# Mutating a minibinder against a cytochrome c domain-containing protein

The target is a cytochrome c domain-containing protein: MNRLKWVFPLLASVLIACQGSNKPDSEKGLADIRDSKVLQFAIEGKTIYENLCANCHGSDGMGLGRLIPPINGADYFKEDIGRTVRIIKNGQEGSIIVNGIEYNGVMPANSKLTTIEISKLTTYLYNIWGESRGIISSSDIEKYLNEKGSD

The starting binder is: DIQIRKIQRRLIELQKNINSLRQALRMYERKQQQNGDGKDYSEVIQKAAKKLIKLQAKYQKLREQLQKLQQ

This is the structural model for those sequences.
Amino acid sequence: MNRLKWVFPLLASVLIACQGSNKPDSEKGLADIRDSKVLQFAIEGKTIYENLCANCHGSDGMGLGRLIPPINGADYFKEDIGRTVRIIKNGQEGSIIVNGIEYNGVMPANSKLTTIEISKLTTYLYNIWGESRGIISSSDIEKYLNEKGSD
Amino acid sequence: DIQIRKIQRRLIELQKNINSLRQALRMYERKQQQNGDGKDYSEVIQKAAKKLIKLQAKYQKLREQLQKLQQ
Repeated sequence: MNRLKWVFPLLASVLIACQGSNKPDSEKGLADIRDSKVLQFAIEGKTIYENLCANCHGSDGMGLGRLIPPINGADYFKEDIGRTVRIIKNGQEGSIIVNGIEYNGVMPANSKLTTIEISKLTTYLYNIWGESRGIISSSDIEKYLNEKGSD
Repeated sequence: DIQIRKIQRRLIELQKNINSLRQALRMYERKQQQNGDGKDYSEVIQKAAKKLIKLQAKYQKLREQLQKLQQ
């Protein structure tokens, strides 16, 4: 089964990845979550995302052109969970740079979301499109919401 | 029941309007980036983006109403 000799080095490096899958963000899904408690939170978080976020950010999290930034594959999202939590709760206005592209739209607040709902939402987002592998707890959410960030 | 079916129909219609608006926004953004006809689409884009936010707020309210009725 060696029809792909010319790709030996590339396939070997990928297949040696017993290093826990770091799939591209666009390929991650709920099926890649093995911990049952994390999966339960992420399933509920996906429902929150679909109801509140997906109409703007897209079901794949890729945003909308230069108007609405991506979440999936976004440096701005990955680098600061606390900022993301505050943006979800309080909204966002002003210029930001995401993957080198300027966005200057308005994201409305979701002030009715509870800390447990944000916990479930961010557990989904960061396990699917970020680098987290666990629950982002409601006590973590409470801490992030009480911090004064540079947002 | 009749009330639940009415809200579900409104959600479907609203979702279609949101999807059409997203498609129109993509089209105007592409035209703005291409700079082909020299037109400035900034105002149309801004108005449509504000409308998208309003439609999402309506969608969210209807979803909340439906959840209450199904409890």

All structures and effects on binding here are computed predictions, not measurements.

## Trial 1: R22Y/E29R

R22Y/E29R changes two residues on the binder's first helix. R22 hydrogen-bonds to the backbone of target N55, C56 and G63 and lies against L64; E29 bonds to the backbone of target R66 and touches L67. Predicted affinity falls sharply. The variant cannot be placed reliably, which suggests that at least one of these side chains anchors the helix.

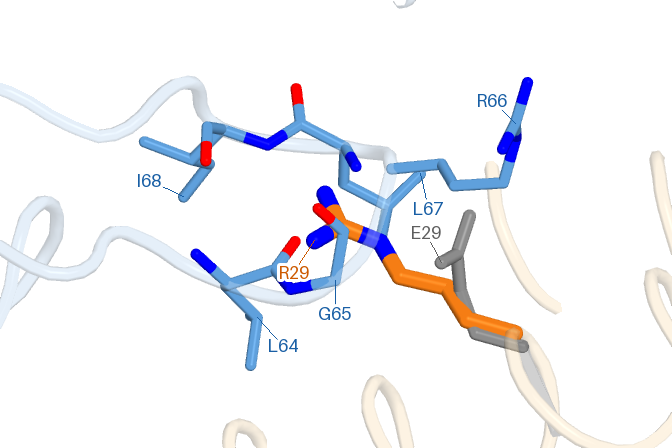
E29R overlaid on the earlier pose near target L64–I68, with the old side chain gray, the new one orange and target residues blue. Each close-up shows one of several predicted models, with close polar atoms joined by dashes; some don't hold up in repeat predictions, and the text doesn't count them.

## Trial 2: L25F/E29M

L25F/E29M enlarges a first-helix leucine resting on target L64 and L67 and removes the carboxylate that bonds to target R66. The result is a far poorer predicted binder, with no dependable pose. Crowding, the missing hydrogen bond or both could be responsible.

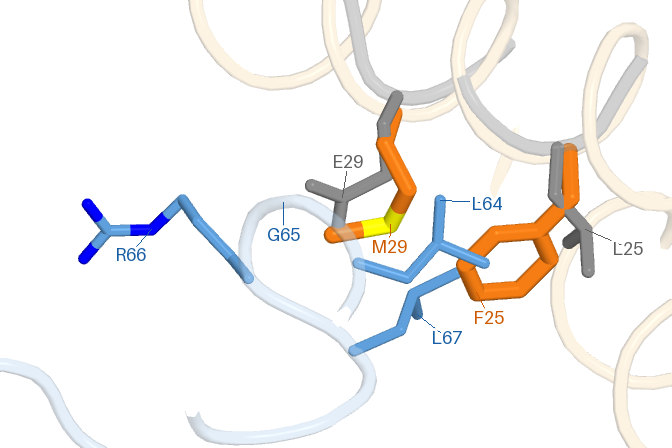
L25F/E29M overlaid on the earlier pose beside target L64–L67.

## Trial 3: Q33K

Q33K replaces a first-helix glutamine that leans on target R66. Predicted affinity decreases. The lysine finds no lasting contact, plausibly because the arginine repels its positive charge.

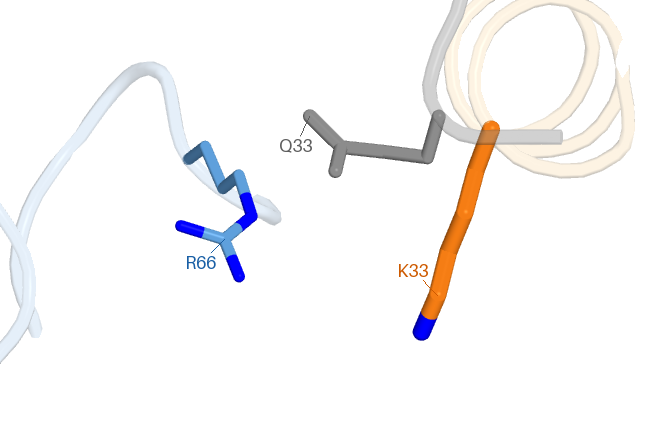
Q33K beside target R66.

## Trial 4: E29S

E29S shortens the side chain that reaches target R66 and L67. This makes a poorer predicted binder. Serine holds neither contact and is probably too short to reach the target backbone.

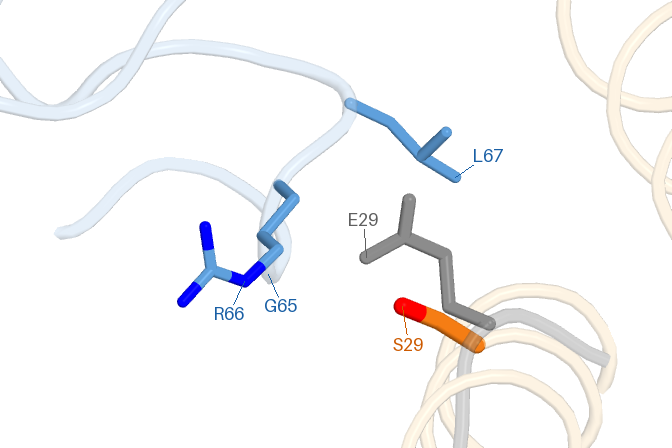
E29S with target G65, R66 and L67.

## Trial 5: E29D/Y59K

E29D/Y59K shortens the acid bonded to target R66 and replaces a second-helix tyrosine that grazes target N51 and N55. Predicted affinity rises, and this becomes the working design.

Binder D29 keeps the backbone bond and the contact with target L67, while K59 only brushes target E50 and N55. Binder Q56 loses its bond to the backbone of target L52. Aspartate may hold its bond with less flexibility, or lysine may complement the acidic E50; their effects cannot be separated.

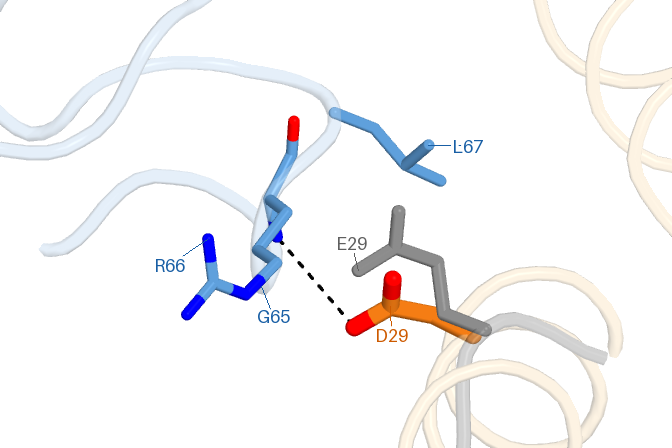
E29D with target G65, R66 and L67.

## Trial 6: R22M/Q56S

R22M/Q56S alters both helices around target N55. Binder R22 bonds to the backbone of target N55 and C56, and Q56 to target N55 and the N51 backbone. Predicted affinity decreases steeply, and no reliable placement emerges. Methionine lacks arginine's hydrogen-bond donors and serine lacks glutamine's reach, so this polar network probably comes apart.

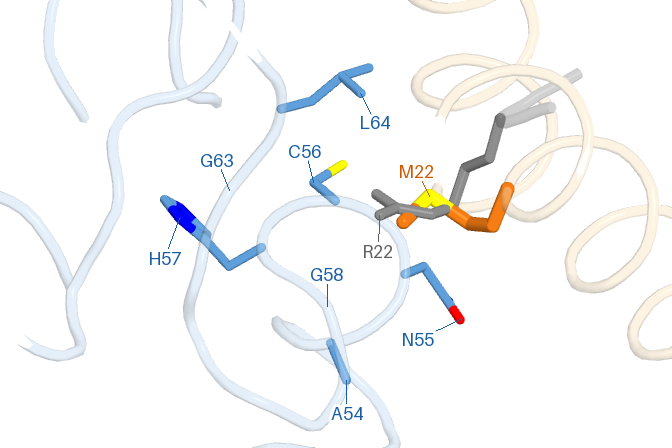
R22M with target A54–G58, G63 and L64.

## Trial 7: I45F/R63K

I45F/R63K changes opposite ends of the second helix's contact surface, where I45 touches target L67 and R63 touches target N51. Predicted affinity falls. F45 still meets L67, and binder K63 and Q60 gain hydrogen bonds to N51, but binder Q33 leaves target R66. These mixed changes do not clearly explain the decline.

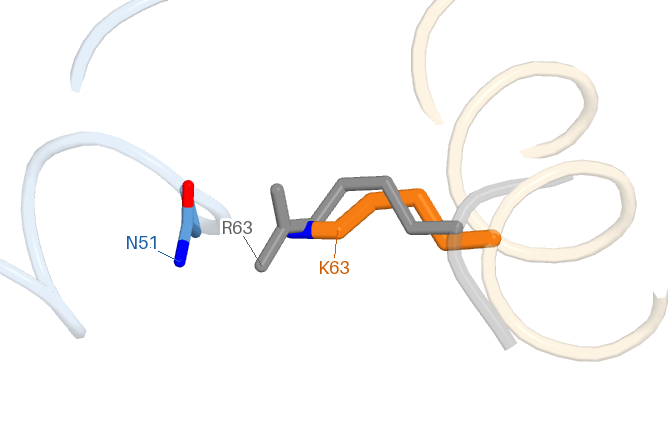
R63K beside target N51.

## Trial 8: Q34A

Q34A trims a first-helix residue with no persistent target contact. Predicted affinity is essentially unchanged, and the mutation is not kept. Alanine makes no lasting contact either, so this side chain seems dispensable, although binder L25 slips off target L67.

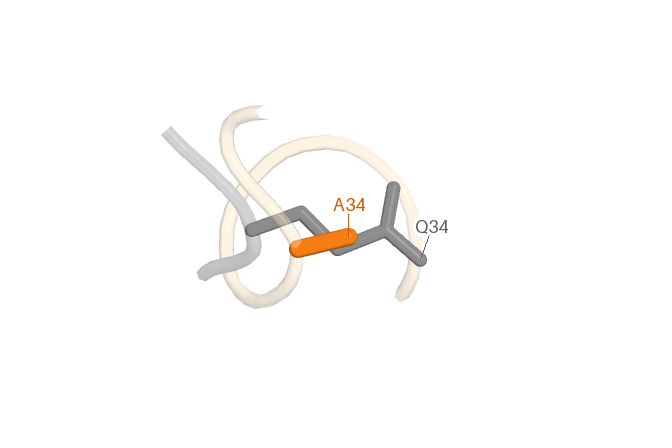
Q34A, with no target residue near enough to draw.

## Trial 9: R26E/L52M

R26E/L52M reverses the charge of a first-helix residue skimming target L64 and replaces the second-helix leucine against target C56. The variant is about as good a predicted binder, and the working design stays. E26 now rests on L64, and M52 keeps the C56 contact. Both sites may tolerate these substitutions, unless opposing effects cancel.

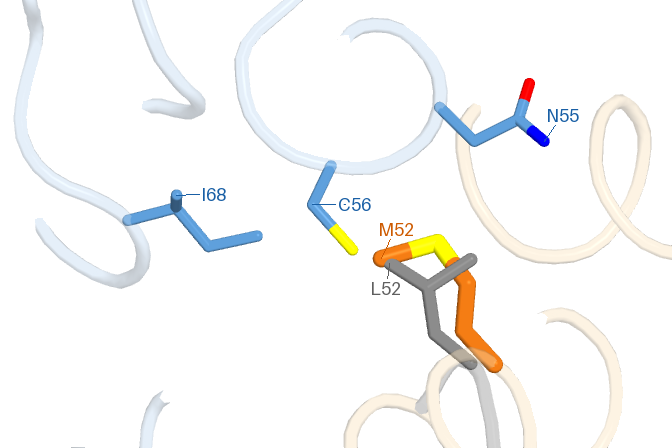
Binder L52M with target N55, C56 and I68.

## Trial 10: R22F/R63L

R22F/R63L removes two arginines, one bonded to the backbone of target N55 and C56, the other lying against target N51. Predicted affinity decreases. F22 touches target N55, C56 and L64 without hydrogen bonds, and L63 stays on N51. Binder K59 also reaches N51, while Q33 loses target R66. Nonpolar contact seems an inadequate substitute for R22's bonds, though R63L may contribute.

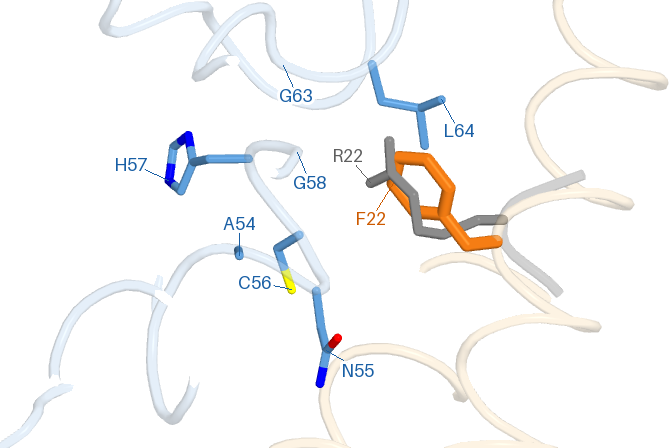
R22F with target A54–G58, G63 and L64.

## Trial 11: L25Y/Q33F

L25Y/Q33F puts aromatic rings where L25 meets target L64 and L67 and Q33 meets target R66. Predicted affinity falls a long way. Both rings keep those partners, and Y25 adds a bond to the L67 backbone. Binder D29 gains target G65, and binder A49 replaces I45 against L67. The contacts alone hardly explain so large a loss; the added bulk may seat the helices less favorably.

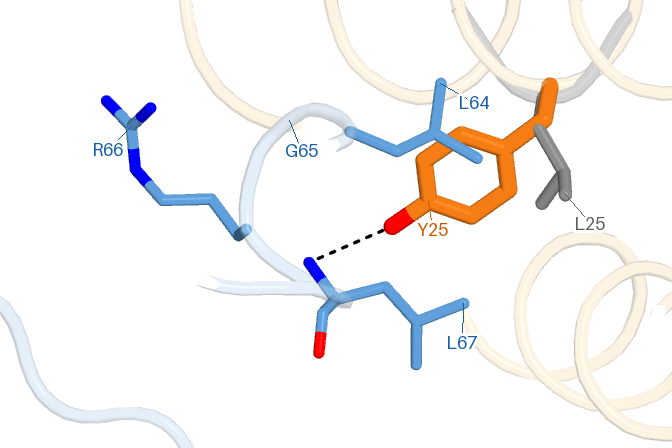
L25Y beside target L64–L67.

## Trial 12: A49M

A49M lengthens a second-helix alanine that has no stable contact with the target. Predicted affinity increases, and the mutation joins E29D/Y59K in the working design. M49 reaches target L67 and I68. Its flexible, nonpolar chain probably fills space that alanine leaves open, burying more of this hydrophobic loop.

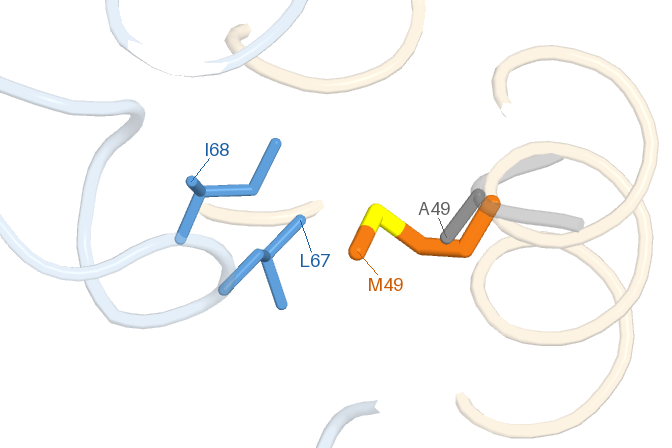
A49M with target L67 and I68.

## Trial 13: Q56I

Q56I replaces the amide bonded to target N55 and the backbone of N51. The variant is a poorer predicted binder. Isoleucine touches N55 but can form neither bond. Binder R22, L52 and Q60 also lose their respective contacts with target L64, C56 and L52, suggesting that the glutamine helps position both helices.

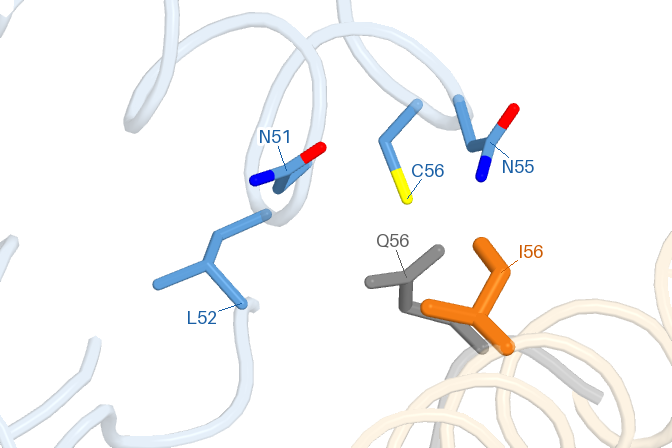
Q56I with target N51, L52, N55 and C56.

## Trial 14: R22F/L52F

R22F/L52F changes two binder residues that converge on target C56: R22 bonds to its backbone and that of N55, and L52 rests against it. Predicted affinity decreases greatly. F22 retains only target L64, while F52 stays on C56. Binder Q56 gains C56 but loses its bond to target N51, and Q60 leaves target L52. Two rings here may add crowding to the cost of the lost bonds.

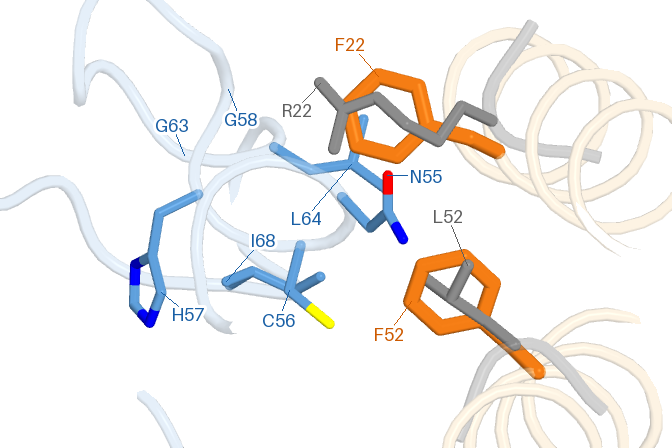
Binder R22F/L52F with target N55–G58, G63, L64 and I68.

## Trial 15: L25V/I53V

L25V/I53V shrinks L25, against target L64 and L67, and the second helix's I53, against target P108. Predicted affinity falls. V53 still touches P108, but V25 reaches only L64. Reduced hydrophobic burial is a plausible cause, though neither mutation is tested alone.

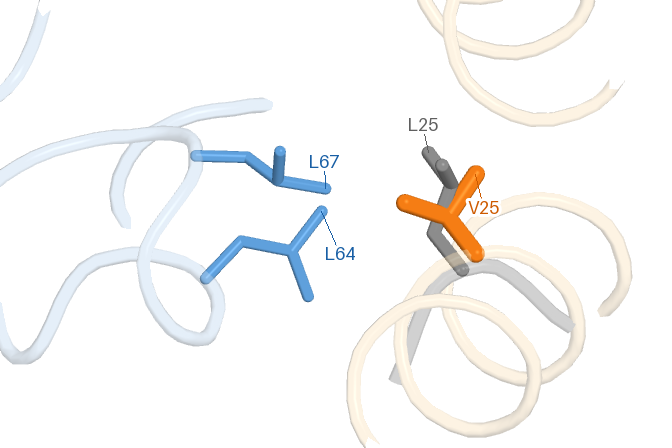
L25V with target L64 and L67.

## Trial 16: Q56I/R63L

Q56I/R63L replaces two second-helix residues that hydrogen-bond to target N51, with Q56 also bonding to target N55. The pair gives a poorer predicted binder. I56 lies against N55 and L63 against N51, without those bonds, while binder R22 and L52 lose target L64 and C56, respectively. Q56I alone behaves similarly and may account for the decline.

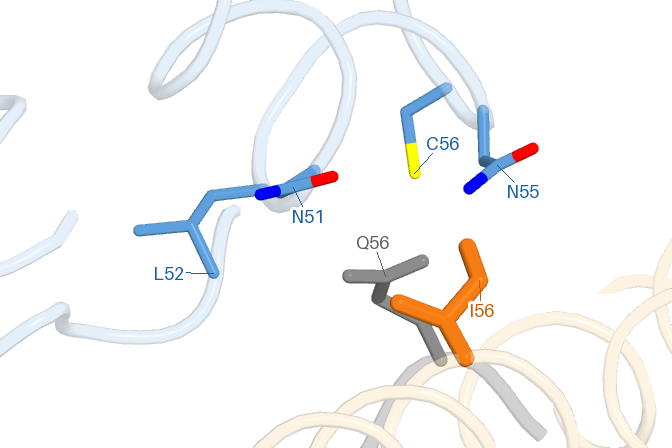
Q56I beside target N51, L52, N55 and C56.

## What this target wants from a binder

The best design carries E29D/A49M/Y59K and is a far better predicted binder than the start, with a confidently modelled interface: DIQIRKIQRRLIELQKNINSLRQALRMYDRKQQQNGDGKDYSEVIQKAMKKLIKLQAKKQKLREQLQKLQQ

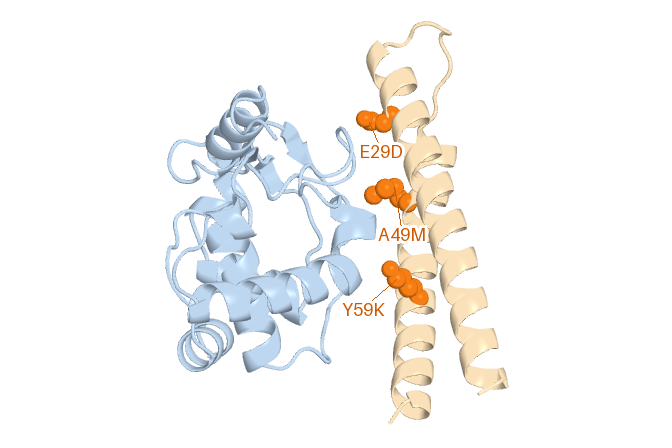
The final complex, with the target pale blue, the binder pale orange and the mutated side chains as orange spheres.

Around target N51, N55 and C56, the predictions favor long, hydrogen-bonding side chains: arginine at binder position 22 and glutamine at 56, supported by Q15 and R63. At target R66, they favor a carboxylate at binder position 29 to engage the backbone, and glutamine over lysine at 33.

Against target L64, L67 and I68, they favor medium-sized aliphatic side chains: binder L25, I45 and M49. Binder I18, L52, I53 and Q60 add packing, and E64 forms a salt bridge with target K112, though none of these is tested alone.

The predictions disfavor exchanging the hydrogen bonds at binder positions 22, 29 and 56 for nonpolar contact. Variants with aromatic rings at 22 or 25, or valine at 25, also have lower predicted affinity, although each carries a second mutation.